Designing a minibinder against a bacterial octanoyltransferase

The target is a bacterial octanoyltransferase, an enzyme that transfers an eight-carbon acyl chain onto proteins during lipoic acid synthesis.

Target sequence: MSDSVRIKWFERPSAYEPIWQAMRDFTEQRGPETADEIWLVEHTPVYTQGQAGKPEHLLNPGGIPVVQTDRGGQITYHGPGQLMVYCLFDLRRVGLYVKEYVRLLEEAVIACLTHFGVEGACCKPGAPGVYVPQGVASQDLAKISALGIKIRNGRSYHGLALNIGMDLSPFSGINPCGYEGLQTTDMRSQGVVVPMDEVAQYLSNYLSQAMALRLQAAAA

The site combines a helical patch (R92 and V98 to V102), a strand segment (L147 to R152) and loops that include Q51, A52, G72, G73, Y97 and P128. It offers a partly nonpolar surface bordered by several basic side chains.

Starting binder, 68 residues: MRQEMINYLKSKVEEVKNSDEYDAKEFISDLEYDLLMVGIEPGKDIDFDSLPDDVLEFLVKEVKEFLQ

Co-folded model of the target and the binder:
Amino acid sequence: MSDSVRIKWFERPSAYEPIWQAMRDFTEQRGPETADEIWLVEHTPVYTQGQAGKPEHLLNPGGIPVVQTDRGGQITYHGPGQLMVYCLFDLRRVGLYVKEYVRLLEEAVIACLTHFGVEGACCKPGAPGVYVPQGVASQDLAKISALGIKIRNGRSYHGLALNIGMDLSPFSGINPCGYEGLQTTDMRSQGVVVPMDEVAQYLSNYLSQAMALRLQAAAA
Amino acid sequence: MRQEMINYLKSKVEEVKNSDEYDAKEFISDLEYDLLMVGIEPGKDIDFDSLPDDVLEFLVKEVKEFLQ
């Protein structure tokens, strides 16, 4: 029973701040026997600024609210058509250090993208997240999934964002456009149209199975 | 201010490395991840003297949370 990861959807769409507070509360209150959880969320439009966020990276938010958060990293955007997979894991219980955990999240997204027919998904050294080539002949990469986590006492919260089919224009409000900089994309722009529920089922099953295997190995 | 943050961070890295109370690998791994998320690749050893003040402030907060 306590070995099974509990998977739950929140109401769609959900405001960011109540979910963020709930993640902090869960992480603070969980004990050694508390089951891990995966929260599947689609947010109303919001910019979230991580602990290293800088005001100059917020170019033009328009009417989209900006929330200062406790996750690592800089500013990003969440909104309709982006799947949030929040992973509330006891990393100490399964002997998983943060670098390996980030790699697990990246591998889950790459496997998911491959399964649904997105070609060429990869990681970049030094830049957590999942990227795809910008066309067959292009050397340029676009980010399709962002990672941002927080760990307290070996317990993770926040997680990954996967761009399925969304309005990407808000990403222009937080990057200095016109540079040879990072671009964003989604599965729809890669020619893949798939319901969010199917993507969420794949990712949550992948991560649940991975955690179950690690828990079994740690107990051995 | 700046030097106090640097001294604190260096002192806590040594304290954790020499302590039974903490998993030193976890502490260092978490600290390296925090740097990576602000676009700073950690070297073989973290060079606190080279970090901007805002990054030092961030790391001091993270270390205090870890040691709670």
């Amino acid at each position: 029973m306590s070995d099974s990861v509990r998977i739950k959807w929140f109401e769609r769409p959900s405001a960011y701040e109540p979910i963020w507070q709930a993640m902090r509360d869960f992480t603070e209150q969980r004990g050694p026997e508390t089951a891990d959880e995966i929260w599947l969320v689609e947010h109303t439009p919001v910019y979230t600024q991580g602990q290293a966020g800088k005001p100059e990276h917020l170019l033009n938010p328009g009417g989209i609210p900006v929330v200062q958060t406790d996750r690592g990293g800089q500013i990003t955007y969440h909104g309709p058509g982006q799947l949030m997979v929040y992973c509330l894991f006891d990393l100490r219980r399964v002997g998983l250090y943060v670098k390996e955990y980030v790699r697990l999240l990246e591998e889950a997204v790459i496997a998911c993208l491959t399964h649904f027919g997105v070609e060429g998904a990869c990681c970049k050294p030094g830049a957590p997240g999942v990227y795809v080539p910008q066309g067959v002949a292009s050397q340029d990469l676009a980010k399709i999934s962002a990672l941002g986590i927080k760990i307290r006492n070996g317990r993770s919260y926040h997680g990954l964002a996967l761009n399925i089919g969304m309005d990407l224009s808000p990403f222009s409000g937080i990057n200095p456009c016109g540079y040879e900089g990072l671009q964003t994309t989604d599965m729809r722009s890669q020619g893949v149209v798939v319901p969010m529920d199917e993507v969420a089922q794949y990712l949550s099953n992948y991560l649940s199975q991975a955690m179950a295997l690690r828990l079994q190995a740690a107990a051995a | 201010m700046r030097q106090e943050m640097i001294n604190y961070l260096k002192s806590k890295v040594e304290e954790v490395k020499n302590s039974d109370e903490y998993d030193a690998k976890e502490f260092i791994s978490d600290l390296e991840y925090d740097l990576l998320m602000v676009g700073i690749e950690p070297g073989k050893d973290i060079d606190f003297d080279s970090l901007p003040d805002d990054v030092l402030e961030f790391l001091v907060k993270e270390v205090k949370e870890f040691l709670q």

This design meets the site mainly through its second and third helices and is the current lead at the outset. Replacements always refer to the binder. All structures and binding effects described here are computed, and none has been measured.

The first candidate combines K25M, Y33M and Q68E, and is predicted to be severely damaging. In the lead, the binder's Y33 in helix 2 rests against target V98, V102 and I149 and hydrogen-bonds to the I149 backbone. Nearby K25 lies against target Y97, while terminal Q68 has no lasting contact. Methionine supplies neither tyrosine's ring and hydroxyl nor lysine's charge, which may explain why the candidate cannot be placed reliably on the target.

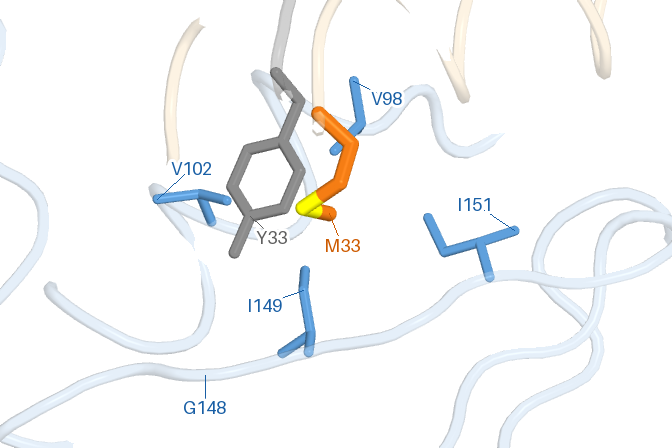
Y33M beside target V98, V102 and I149, with the old side chain gray, the new one orange and target residues blue. The close-ups each come from a single predicted structure, whose polar contacts are dashed; the description keeps to bonds found in a majority of the models.

E26Q with D54V gives a large predicted loss. The binder's E26, in helix 2, forms a salt bridge with target R92 and also meets Y97, whereas its D54, in helix 3, only grazes target K54. Both replacements remove a negative charge near a basic target residue, a plausible reason that no dependable binding arrangement emerges.

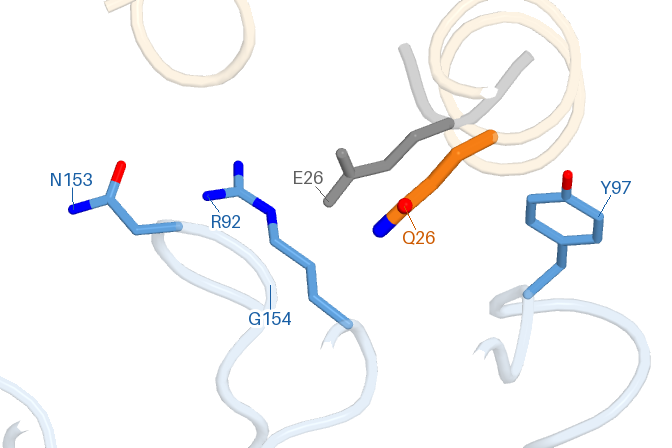
E26Q with target R92, Y97, N153 and G154.

M1N, K25R and F66Y together are predicted to be advantageous, and this candidate becomes the current lead. The binder's R25 keeps the contact with target Y97 and adds a salt bridge to target E100, probably helped by arginine's reach and broad charged tip. Binder position 1 stays free of steady contacts, and position 66 in helix 3 only brushes the target with either ring. The new bridge is the likeliest explanation, though it is not tested alone. All three replacements carry forward.

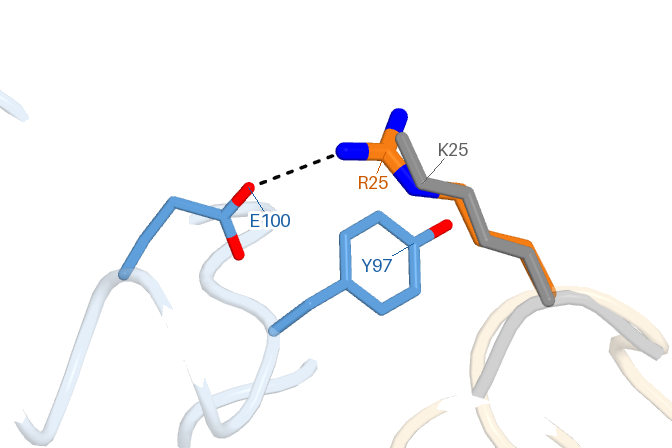
K25R with target Y97 and E100.

For E26R, Y33F and E62R, the prediction is a heavy loss. Two of the binder's salt bridges turn into pairings of like charge: R26 sits near target R92, and R62 in helix 3 near target K150. Binder F33 still meets target V98 and V102 but, with no hydroxyl, loses the hydrogen bond to I149. The binder's D23 also leaves target Y97, and its R25 no longer pairs with target E100. Repulsion and lost polar contacts probably both contribute.

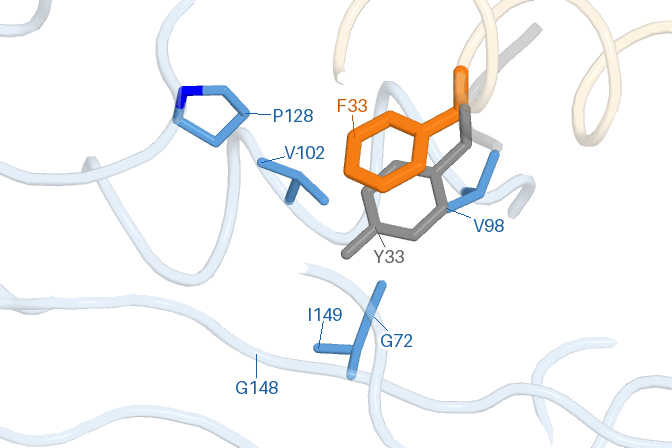
Y33F among target V98, V102, P128 and I149.

Pairing E26D with E65K is predicted to be very damaging. The binder shifts on the site, and its shorter D26 contacts target R152 and the N153 backbone instead of R92 and Y97. In helix 3, E65 had formed salt bridges with target K150 and R152, while K65 bonds to the backbone of target Q51. Binder D30 picks up K150, but binder R25 loses target E100 and ends up near the positive R92. Keeping an acid at position 26 does not preserve the arrangement, at least alongside this charge reversal.

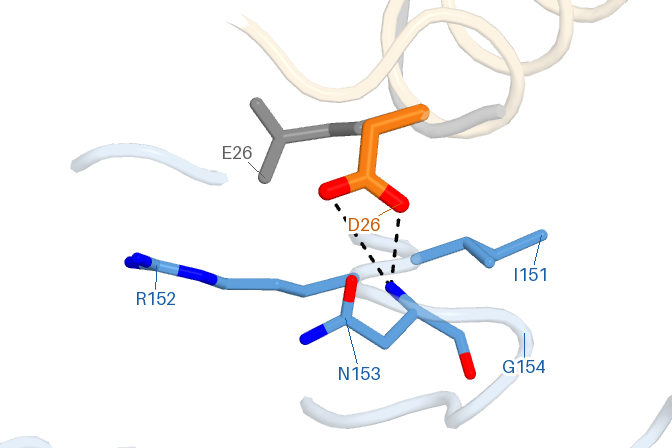
E26D with target I151, R152, N153 and G154, the earlier binder overlaid on the candidate's pose.

A large predicted loss follows R25E, E26W and E41N. No trustworthy complex emerges, so the lead's contacts are the only guide. An acid at binder position 25 would face the negative target E100, and tryptophan at 26 cannot form a salt bridge with target R92. The binder's E41 is a loop residue that only skims target P125 and G126, so its role is less clear.

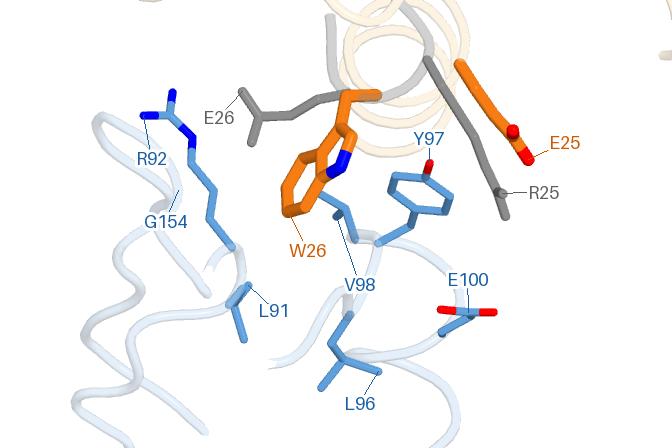
E26W and R25E with target R92, Y97 and E100.

The combination of R25V, Y33F and E62K is predicted to be strongly damaging. The binder's placement becomes uncertain. Valine cannot pair with target E100, phenylalanine lacks the hydroxyl to bond with target I149, and lysine puts a positive charge where binder E62 had engaged target K150 and Q51. Any of these could matter.

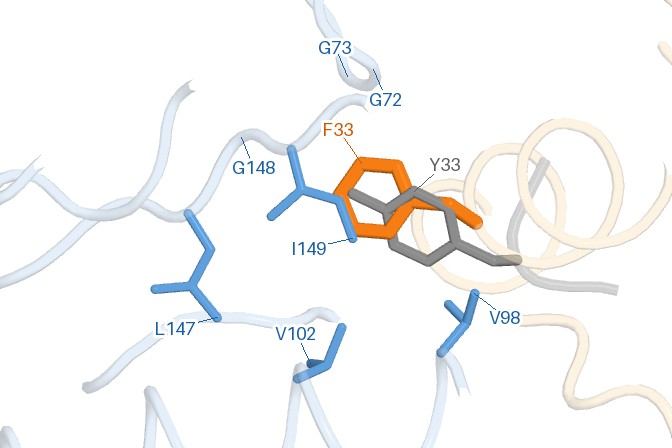
Y33F with target G72, V98, V102 and I149.

R25F, E41W and D54N bring a steep predicted loss. The model finds no convincing position for this binder. Phenylalanine might lie against target Y97, but it cannot replace arginine's salt bridge to E100. The other replacements remove two binder acids at the edge of the interface, so even these light contacts may count.

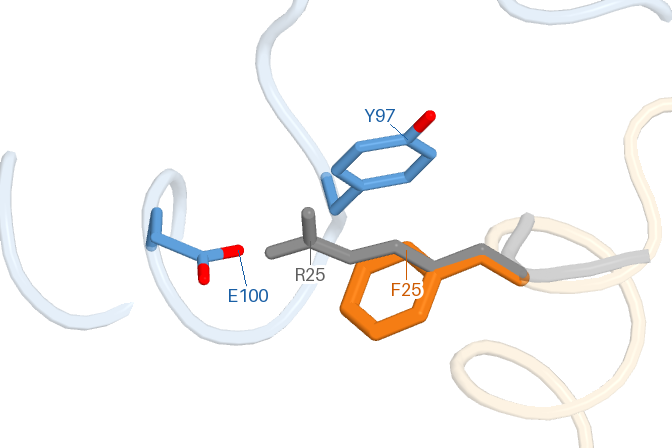
R25F with target Y97 and E100, the candidate overlaid on the lead's pose.

With E32F and Y33D, the predicted loss is severe. In the lead, binder E32 in helix 2 forms a salt bridge with target K99, which phenylalanine cannot do. Aspartate at 33 would put a short, charged group against the nonpolar target V98, V102 and I149. Both mismatches could account for the lack of a well-defined complex.

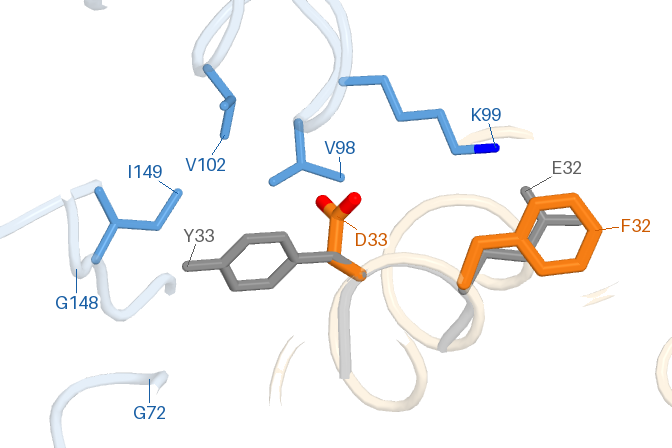
Y33D and E32F with target V98, K99, V102 and I149, the candidate overlaid on the lead's pose.

R25K with E32Q is predicted to be damaging, though less so than the preceding candidate. The binder's K25 still lies against target Y97 but makes no bridge to E100, and its neutral Q32 lets go of target K99. These conservative replacements thus remove salt bridges to two neighboring target residues, suggesting that both charge and side-chain shape matter here.

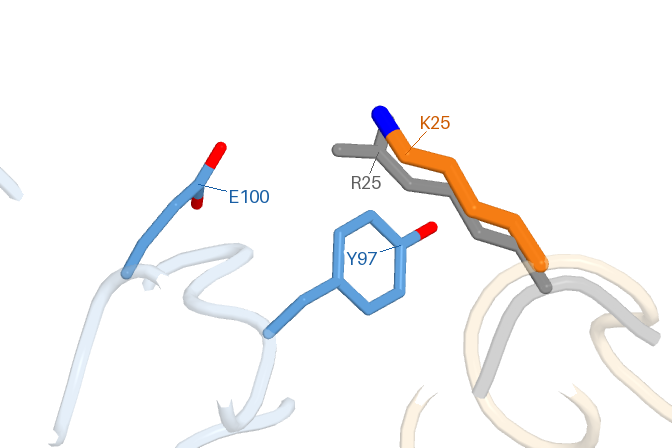
R25K with target Y97 and E100.

The set D23S, E32V and M37R produces a major predicted loss. The binder's D23, in the loop before helix 2, had touched and hydrogen-bonded to target Y97, which the shorter serine may not reach. Valine gives up the bridge to target K99. Arginine brings a charge to the spot where binder M37 lies over target G72 and G73. The candidate has no reliable placement, so these remain inferences.

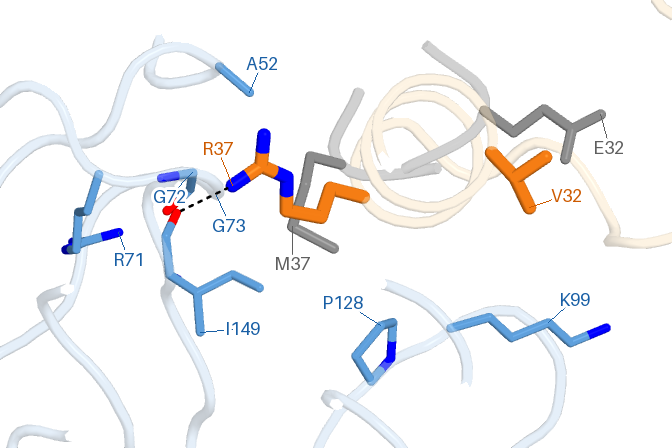
M37R and E32V with target G72, G73, K99 and P128.

D23Y, R25L and E26W are predicted to be highly damaging. They swap the three charged binder residues around target Y97 for bulky or nonpolar ones, and the binding arrangement is left unresolved. Extra hydrophobic surface apparently cannot make up for the salt bridges to target R92 and E100.

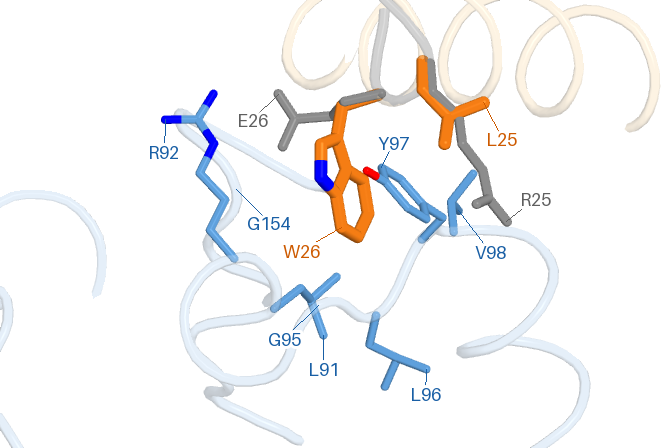
E26W and R25L with target R92, Y97 and V98, the candidate overlaid on the lead's pose.

E32M plus F58H results in a large predicted loss. Methionine is similar in length to glutamate but has no charge to offer target K99. Histidine puts a smaller, more polar ring where binder F58, in helix 3, meets target Q51. With no credible complex to inspect, the two effects cannot be separated.

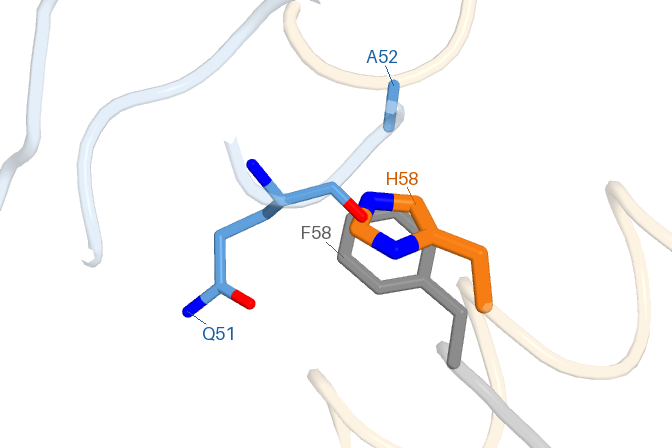
F58H with target Q51 and A52.

M37Q and E41I together are predicted to be very damaging. Yet the binder's Q37 remains against target G72 and G73 and adds a hydrogen bond to the G72 backbone, while its I41 settles against target G126. These contacts do not explain the result. Burying a polar amide or losing an acid might carry a cost.

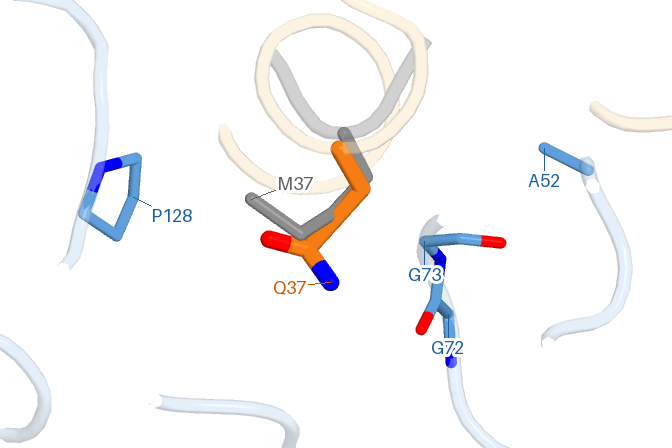
M37Q with target A52, G72, G73 and P128.

D34E with F58I yields a predicted gain, and both replacements enter the current lead. The binder's I58 contacts target Q51 and A52, where phenylalanine met only Q51, so a branched aliphatic side chain may fit this loop better. In helix 2, binder D34 had no steady partner, while the longer E34 just reaches target Q51 and G72. Either replacement could contribute.

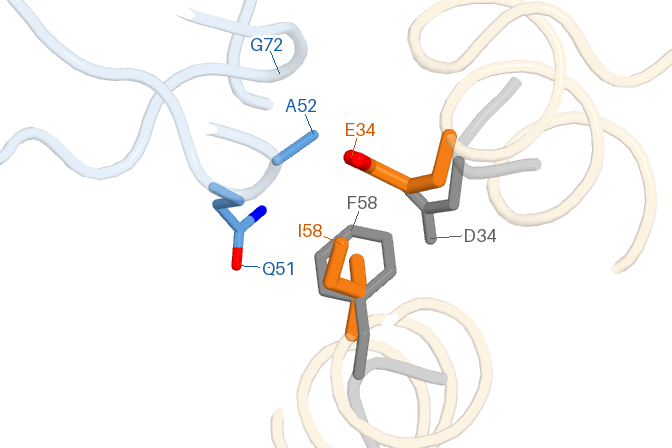
F58I and D34E with target Q51, A52 and G72.

This candidate is the best design overall, carrying M1N, K25R, D34E, F58I and F66Y. It shows a large predicted gain over the start, and its interface is modelled with confidence.

Final binder: NRQEMINYLKSKVEEVKNSDEYDAREFISDLEYELLMVGIEPGKDIDFDSLPDDVLEILVKEVKEYLQ

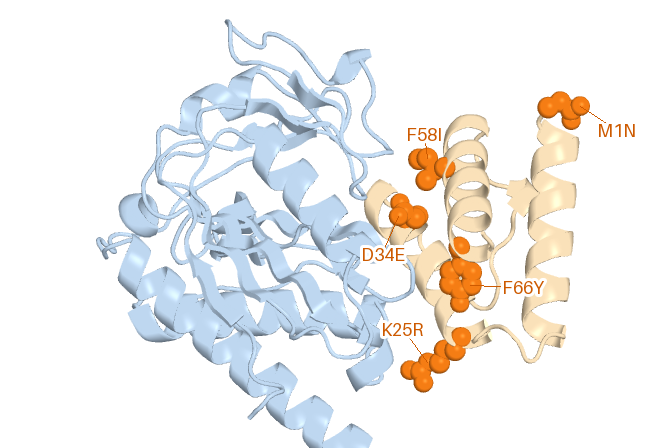
The final complex, with the target pale blue, the binder pale orange and the side chains that differ from the start as orange spheres.

The predictions favor a binder with a nonpolar center and well-matched charges around it, although every candidate changes several positions, so individual preferences are inferred. At the center, they favor tyrosine at binder position 33, with its ring against target V98 and V102 and a hydrogen bond to the I149 backbone. Binder L36 and M37 cover the target's glycine and proline loops at G72, G73, G126 and P128, and isoleucine at 58 suits target Q51 and A52.

Around this center, the favored binder pairs E26 with target R92, E32 with target K99, D54 with target K54, and E62 and E65 with target K150. Arginine at binder position 25 reaches target E100 and joins binder D23 and E26 around target Y97. The predictions argue against neutralizing or reversing these charges, trading them for hydrophobic bulk, or replacing the central tyrosine, even with phenylalanine.